The surface this binder covers is a largely helical patch, mixing hydrophobic and charged side chains, on a phage Gp13 family protein from Phascolarctobacterium succinatutens. The binder is a 63-residue minibinder. All structures and binding effects here are computed from models of the complex, not measured.

Target: MDWKLPKEDKTILKVSKLNIAQLCDFRENMREEDRLEWYYASGTSFGLTEVQELFNALCLYDDETHRVYAIGGLEDSSLIWVVCTKEVDVHPIKFLRFCKPFLKQWMTTRSAVYNYVWLKNERHVQWLKWLGAEFSDYKYINGEPFQKFTLYKVKE

Starting binder, the first working design: SLTDAEYRAKGEAIIAILENALENGTDPEAQVSNDSALLIGLSEYPDLGDRIEELFDEVAEQQ

Structure prediction before any mutation:
């Protein structure tokens, strides 16, 4: 298979360590379903205090417009978390084209990552299925239906 | 909720948008904005999803 990378002048989504300007943009554009998922999962609203606790969070952004698409990271090397802005709905081709190559690269250092997804966050659930997640254990958190997802390293 | 035929029609519409971008230089992002059928088409219909992923790469290389 002839593996071909996008030309750098055509690849405008980048990943960096999350900074304050990016956090401000994220908070103005956060997807409502992701905000609610965070609230139900944690019992607190996503906010500035959460940013100070997420020092190693990564940010996916457009290098030309500086618009944030997503922030996320890993806790304890295996608990993956991701929250998105409305940009993922407005520019779905740009977002989705980035996701699988990034996940593959990220999974080179680990065998699996997991978390729980709010089942009412339907686009997030479909996105995880598209990424190849396996779903298991149902769980109610703060009265809302969540389900465990696991993303495994691709193996033979 | 959408039927199987309606989901497939959305996936085929996305393919048509991407093929038009390759052929005529149209902007595919402008035509698929705010449409979750892309995600559904990719995850629920592998024959459509595989074609859409191929088109993602071809469109990006042209642009």
């Amino acid at each position: 298979m002839d593996w071909k990378l996008p030309k750098e002048d055509k690849t405008i989504l980048k990943v960096s360590k999350l900074n304050i300007a990016q956090l401000c943009d994220f908070r103005e554009n956060m997807r409502e379903e992701d905000r609610l998922e965070w609230y139900y999962a944690s019992g607190t609203s996503f906010g500035l205090t959460e940013v100070q606790e997420l020092f190693n969070a990564l940010c996916l952004y457009d290098d030309e417009t500086h618009r944030v698409y997503a922030i996320g990271g890993l806790e304890d090397s295996s608990l993956i978390w991701v929250v998105c802005t409305k940009e993922v709905d407005v520019h779905p081709i740009k977002f989705l084209r980035f996701c699988k190559p990034f996940l593959k690269q990220w999974m080179t250092t680990r065998s699996a990552v997991y978390n729980y997804v709010w089942l009412k966050n339907e686009r997030h659930v479909q996105w995880l299925k598209w990424l190849g997640a396996e779903f298991s254990d149902y769980k109610y958190i703060n009265g809302e239906p969540f389900q465990k997802f696991t993303l495994y390293k691709v193996k033979e | 909720s959408l039927t199987d035929a309606e989901y497939r029609a959305k996936g085929e519409a996305i393919i048509a948008i991407l093929e038009n971008a390759l052929e005529n230089g149209t902007d595919p992002e402008a035509q698929v904005s705010n449409d979750s059928a892309l995600l559904i088409g990719l995850s629920e219909y592998p024959d459509l999803g595989d074609r859409i992923e191929e088109l993602f790469d071809e469109v990006a290389e042209q642009q």

What does E53R do in the binder's fourth helix?

Prediction: The variant is expected to be a much weaker binder, with no reliable placement on the target. Glu53 forms a salt bridge with target Lys100 and a hydrogen bond to target Trp130. Arginine reverses the charge and probably repels the lysine.

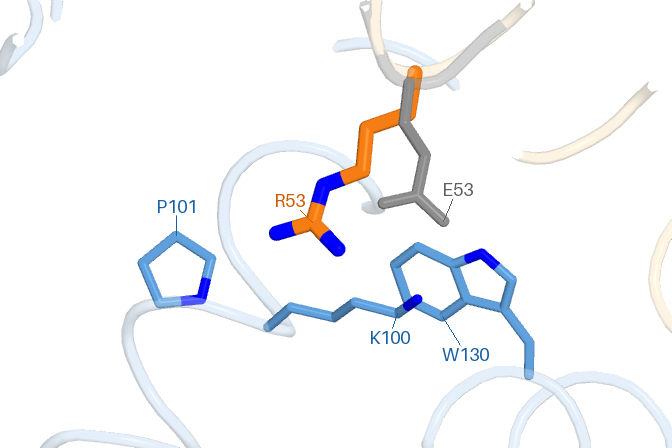
E53R is overlaid on the earlier pose near Lys100 and Trp130, with the old side chain gray, the new one orange and target residues blue. Here and below, any dashes link polar atoms that lie close in one sampled model; the discussion ignores those that don't recur across predictions.

How do S43G in helix 3 and Q62W near the C-terminus fare together?

Prediction: A stronger binder is expected, and it becomes the working design. Ser43 hydrogen-bonds to target Gln126 and rests against Trp130, whereas glycine only grazes them. Gln62 skims target Lys10, while the larger tryptophan lies against target Trp3. The binder shifts, gaining hydrogen bonds from its Tyr7 to target Glu122 and its Glu44 backbone to target Gln126. Neither swap can be credited alone.

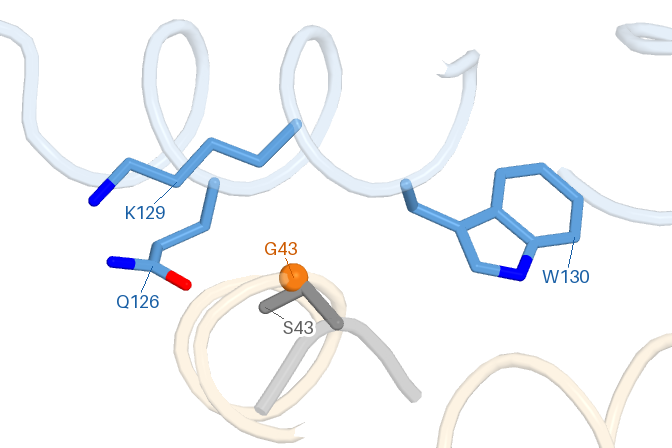
S43G is shown with target Gln126, Lys129 and Trp130.

What follows from L22M in helix 1 with V32F in helix 2?

Prediction: This pair is expected to bind much more weakly. Leu22 has no lasting target contact, and Val32 only brushes target Pro92 and Ile93. Phenylalanine may crowd that spot, or methionine may disturb the fold, but no dependable complex emerges to tell.

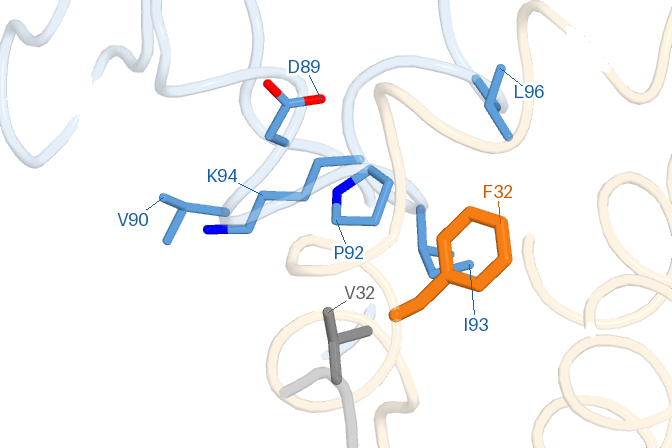
V32F is overlaid on the earlier pose beside target Pro92 and Ile93.

What about L39Q in helix 3 with E53D?

Prediction: The expected result is a much weaker binder. Glutamine puts a polar group where Leu39 meets hydrophobic target Leu96. Aspartate keeps the charge of Glu53 but may be too short to reach target Lys100. Either could be responsible.

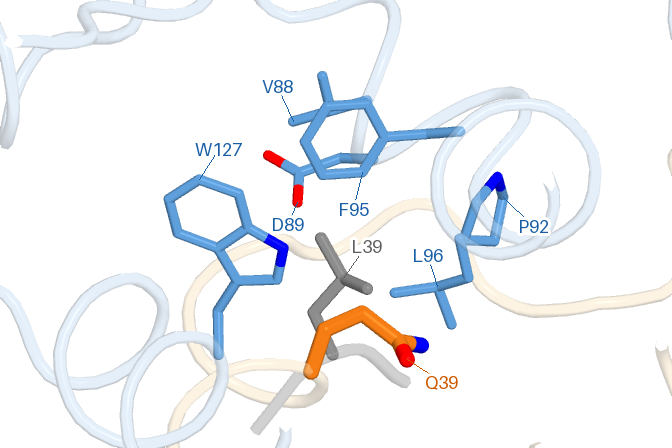
L39Q is overlaid on the earlier pose near target Pro92, Leu96 and Trp127.

How does L22F combine with E53H?

Prediction: The combination is expected to be a far weaker binder. Histidine lacks the negative charge that pairs with target Lys100, which fits a need for glutamate here. However, the bulkier residue at 22, off the interface, may also contribute.

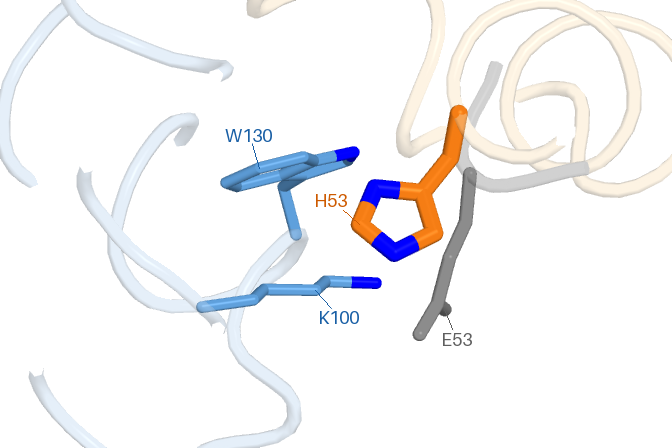
E53H is shown with target Lys100 and Trp130.

Does N20D in helix 1 matter?

Prediction: It is expected to make a much weaker binder, with no trustworthy pose. The swap adds a negative charge, but Asn20 has no regular contact with the target, so the contacts do not explain the loss.

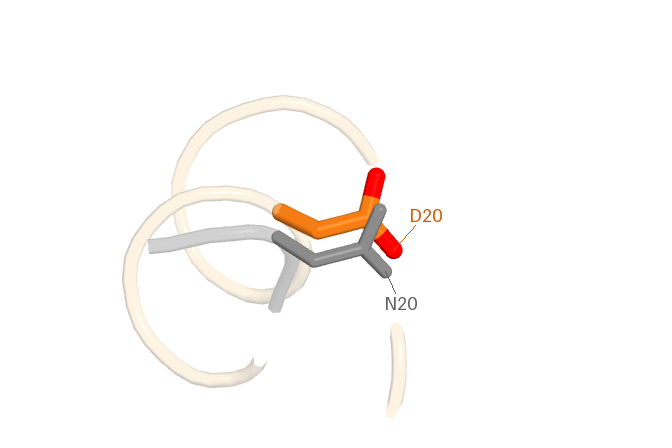
N20D is overlaid on the earlier pose, with no target residue close enough to draw.

What is the effect of A37K in helix 3?

Prediction: A much weaker binder is expected. Ala37 makes no consistent target contact. A long, positive lysine could approach target Arg123 and be repelled, though no reliable structure confirms this.

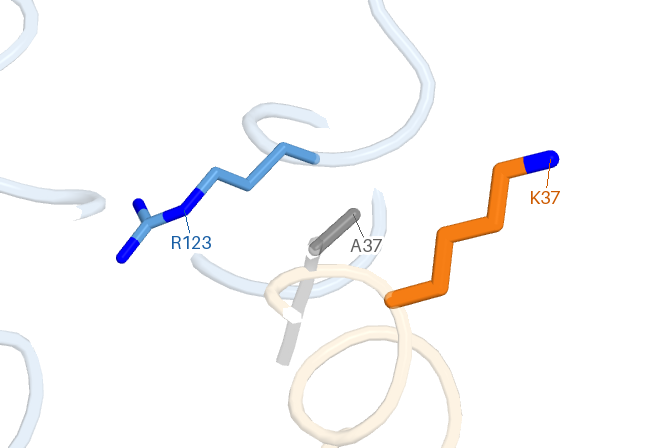
A37K is shown with target Arg123.

What happens with L18G in helix 1?

Prediction: This variant is expected to bind far more weakly. Leu18 only grazes target Ile93, so little direct contact is at stake. Glycine removes a hydrophobic side chain and favors helices poorly, so the damage is plausibly to the binder's fold.

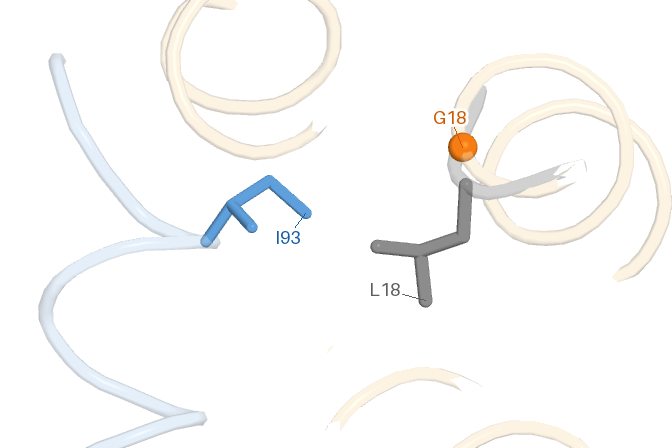
L18G is overlaid on the earlier pose near target Ile93.

How does L22F fare alongside G43Y?

Prediction: Together they are expected to give a much weaker binder. Gly43 lies just within reach of target Gln126, Lys129 and Trp130, where a tyrosine ring may not fit. L22F also appeared with E53H, so it remains a possible cause in both variants.

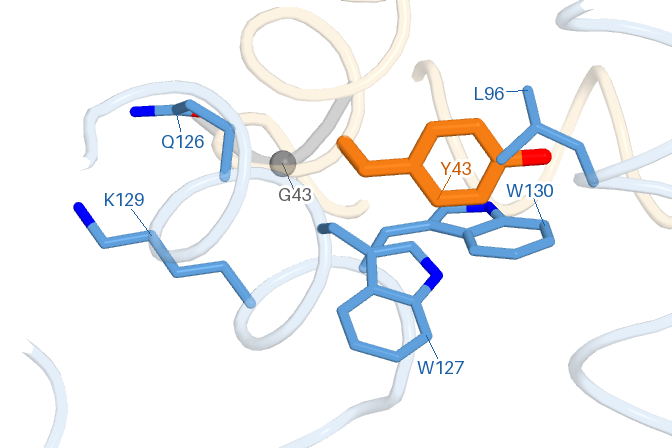
G43Y is overlaid on the earlier pose among target Gln126, Lys129 and Trp130.

What does F56A do in helix 4?

Prediction: The variant is expected to be a far weaker binder. The Phe56 ring nestles among target Ile93, Leu96, Arg97 and Trp130. Alanine's methyl group cannot span them and probably leaves a hollow in the interface.

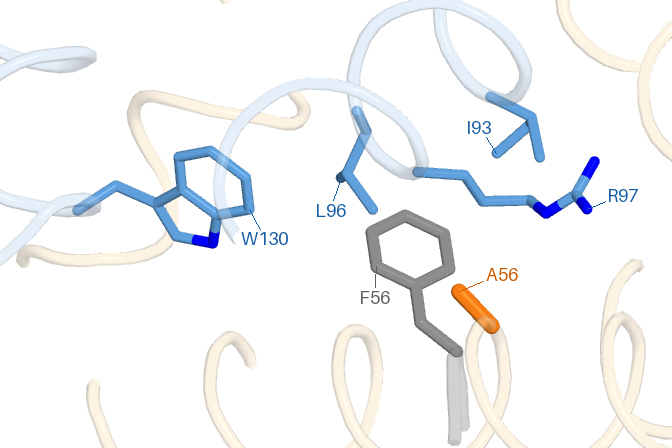
F56A is shown with target Ile93, Leu96, Arg97 and Trp130.

What comes of E29I in helix 2 with E44R in helix 3?

Prediction: Expect a much weaker binder. Glu29 accepts hydrogen bonds from the backbone of target Ile93 and Lys94, which isoleucine's side chain cannot do. Glu44 hydrogen-bonds to target Gln126 and pairs with Lys129, whose charge arginine would oppose. Two polar anchors change at once, so their shares are unknown.

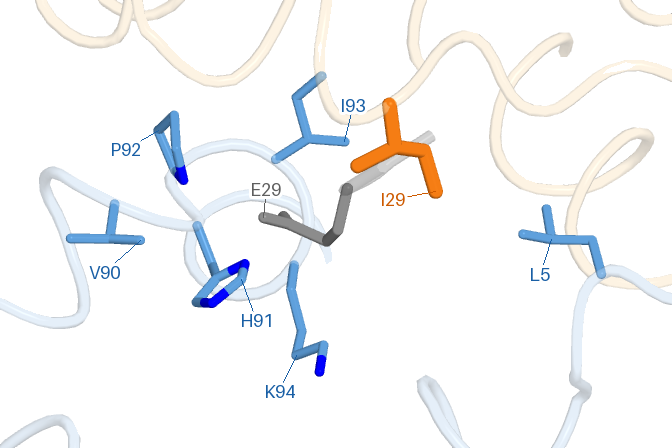
E29I is shown with target His91, Ile93 and Lys94.

How does the binder respond to G41A in helix 3?

Prediction: It is expected to be a much stronger binder, and the swap joins the working design. Neither residue holds a target contact, but alanine may steady the helix. The pose shifts, bringing binder Asn34 against target Pro92 and into hydrogen bonds with Val88 and Arg123. Binder Leu39 and Leu42 leave target Leu96, and the Tyr7 bond is lost, so the benefit appears indirect.

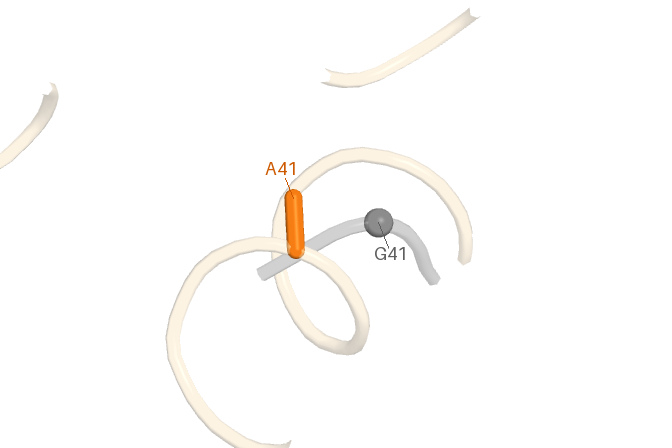
G41A is shown with the old binder overlaid on the new pose and no target residue close enough to draw.

What about S33A, in the loop before helix 3, with G49Q in helix 4?

Prediction: The pair is expected to make a stronger binder and is carried forward. Neither old residue engages the target. Ala33 now sets its methyl group against target Val90, while Gln49 is long enough to hydrogen-bond to target Lys100 and lie along Trp130. Binder Asn34 trades target Val88 and Pro92 for a backbone hydrogen bond with Asp89. Either swap, or both, may supply the gain.

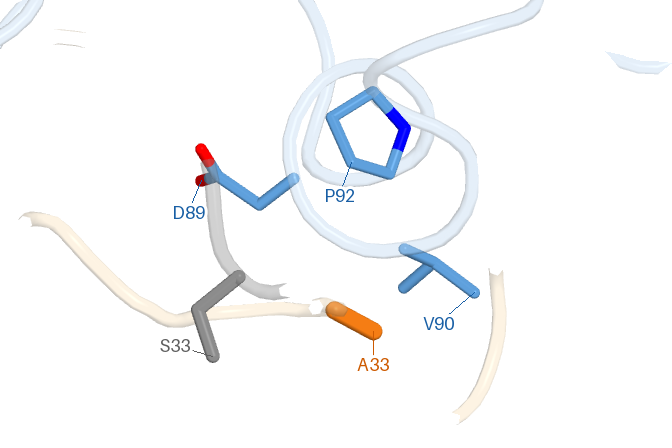
S33A is shown with target Asp89, Val90 and Pro92.

What do A33P and N34F do in that loop?

Prediction: A weaker binder is expected. Phe34 reaches a broad patch including target Pro92, Phe95 and Leu96. However, Pro33 loses target Val90, the backbone bond to Asp89 disappears, and as the pose shifts binder Glu29 loses a hydrogen bond to target His91. The added hydrophobic contact apparently does not compensate.

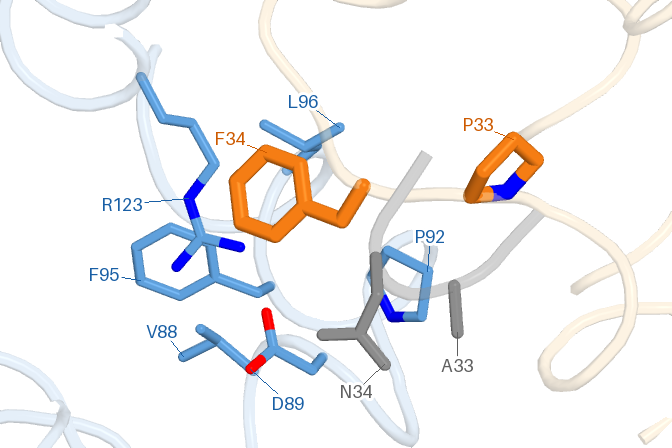
N34F and A33P are shown near target Asp89, Pro92 and Phe95, with the old binder overlaid on the new pose.

How does L39D fare with A60K in helix 4?

Prediction: This variant is expected to be a much weaker binder. Leu39 now sits among target Leu96, Arg123, Gln126 and Trp127, where aspartate would partly bury a charge. Lysine replaces the small Ala60 beside positive target Arg97. Both variants with a polar residue at 39 do poorly, though each carries a second swap.

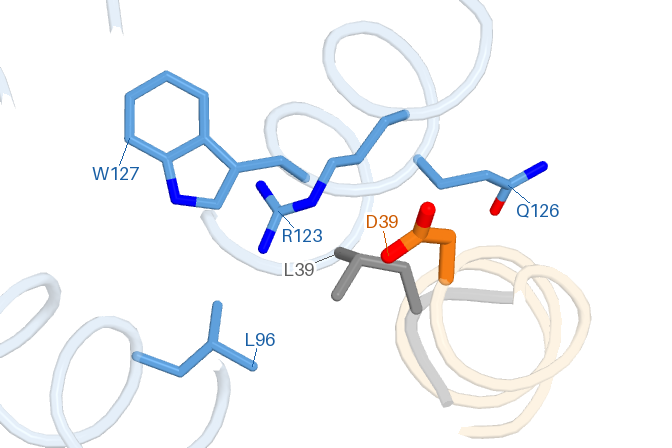
L39D is overlaid on the earlier pose among target Leu96, Arg123, Gln126 and Trp127.

What results from E29Q with L42E in helix 3?

Prediction: The result is expected to bind much more weakly. Glutamine keeps Glu29's shape but loses the charge that probably reinforces its hydrogen bonds to target His91 and the Ile93 and Lys94 backbone. Glutamate at 42 replaces a hydrophobic contact with target Trp130. The effects cannot be separated.

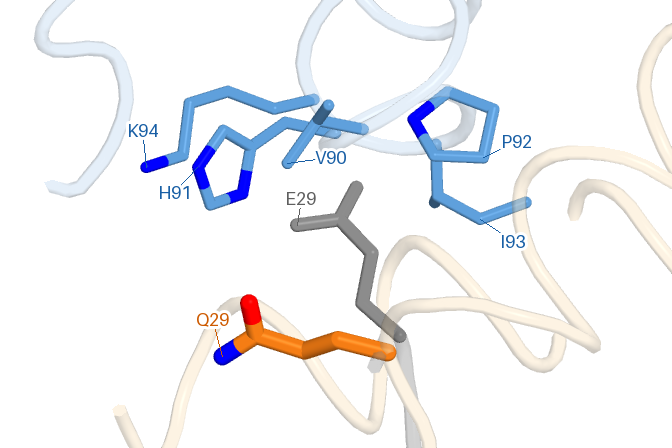
E29Q is overlaid on the earlier pose beside target His91, Ile93 and Lys94.

Does V59L in helix 4 make a difference?

Prediction: It is expected to be an equally strong binder, and the working design keeps valine. Leucine loses Val59's contact with target Ile93, but binder Pro28 and Val32 move against that residue, perhaps offsetting this and other losses.

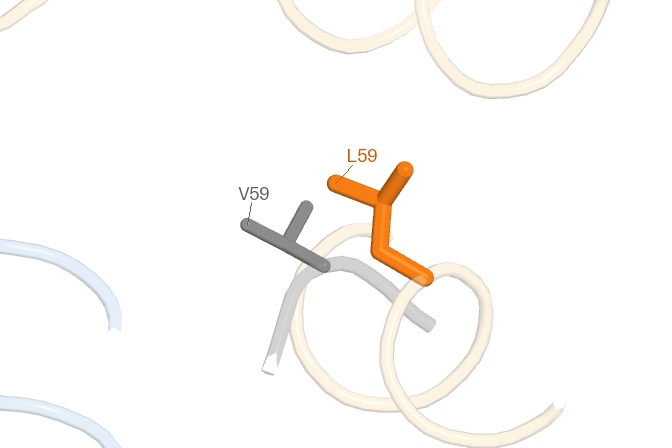
V59L is shown with the old binder overlaid on the new pose and no target residue close enough to draw.

How does A33P behave with L42V?

Prediction: A far weaker binder is expected, with no dependable pose. Proline constrains the loop where Ala33 meets target Val90. Valine is shorter than leucine, suits helices less well and may fall short of target Trp130. The loss exceeds that of A33P with N34F, which hints at L42V without isolating it.

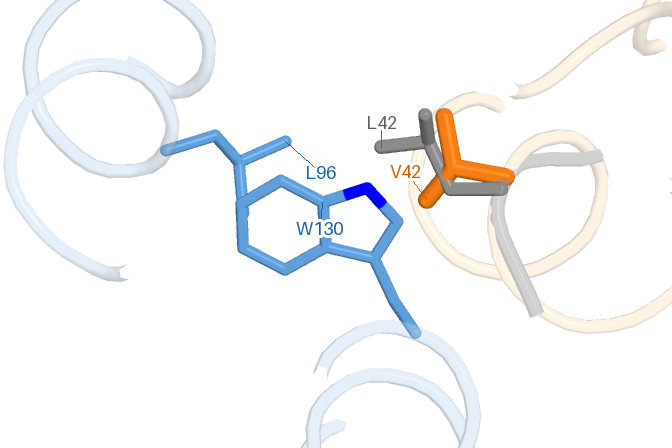
L42V is shown with target Leu96 and Trp130.

What does F56W do?

Prediction: The variant is expected to be a binder of about the same strength, and phenylalanine stays. Tryptophan meets the same target residues, Ile93, Leu96, Arg97 and Trp130. Set beside F56A, this suggests that the site needs a large side chain and accepts either ring.

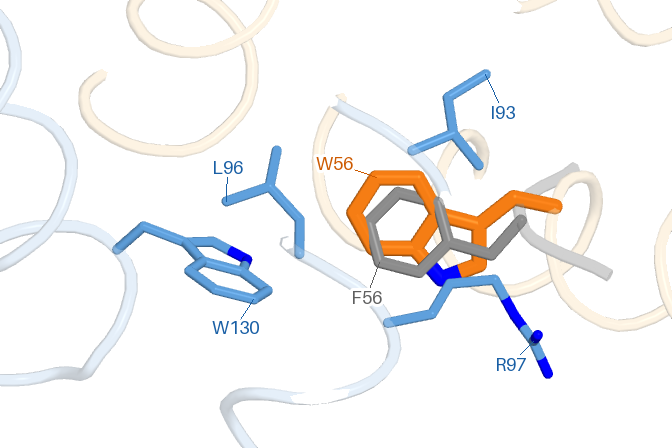
F56W is shown with target Ile93, Leu96, Arg97 and Trp130.

The best design carries S33A, G41A, S43G, G49Q and Q62W, and is expected to be a much stronger binder than the start.

Final binder: SLTDAEYRAKGEAIIAILENALENGTDPEAQVANDSALLIALGEYPDLQDRIEELFDEVAEWQ

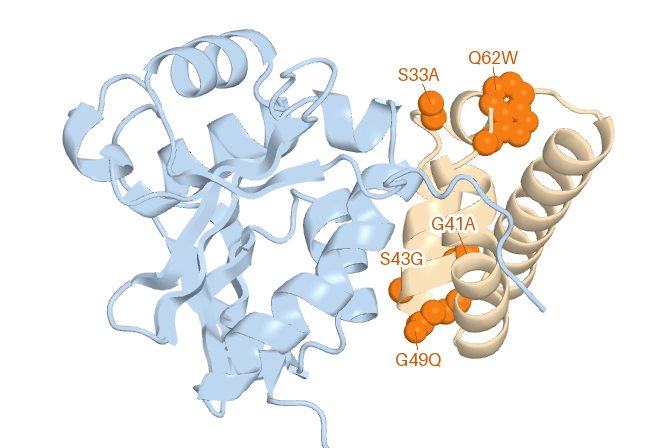
The final complex is shown with the target pale blue, the binder pale orange and the changed side chains as orange spheres.

The predictions favor a hydrophobic center on this target: a large aromatic residue at binder position 56, with leucines at 38, 39 and 42, covering target Pro92, Ile93, Leu96, Trp127 and Trp130. Around it they favor binder glutamates, at 53 for target Lys100, at 44 for Lys129 and at 29 for the backbone of Ile93 and Lys94. Binder Asp57 and Glu61 also pair with target Arg97. Ala33 against target Val90, Gln49 reaching target Lys100 and a small residue at 43 belong to the favored design, though each was tested only alongside another swap.

The predictions also favor supporting the binder's helices with Ala41 and Leu18, and keeping Asn20 for reasons the contacts leave unclear. They argue against positive charge near the target's lysines and arginines, and against shrinking position 56. On the less certain evidence of paired swaps, they also disfavor polar residues at 39 and 42, proline at 33, and bulky rings at 32 and 43.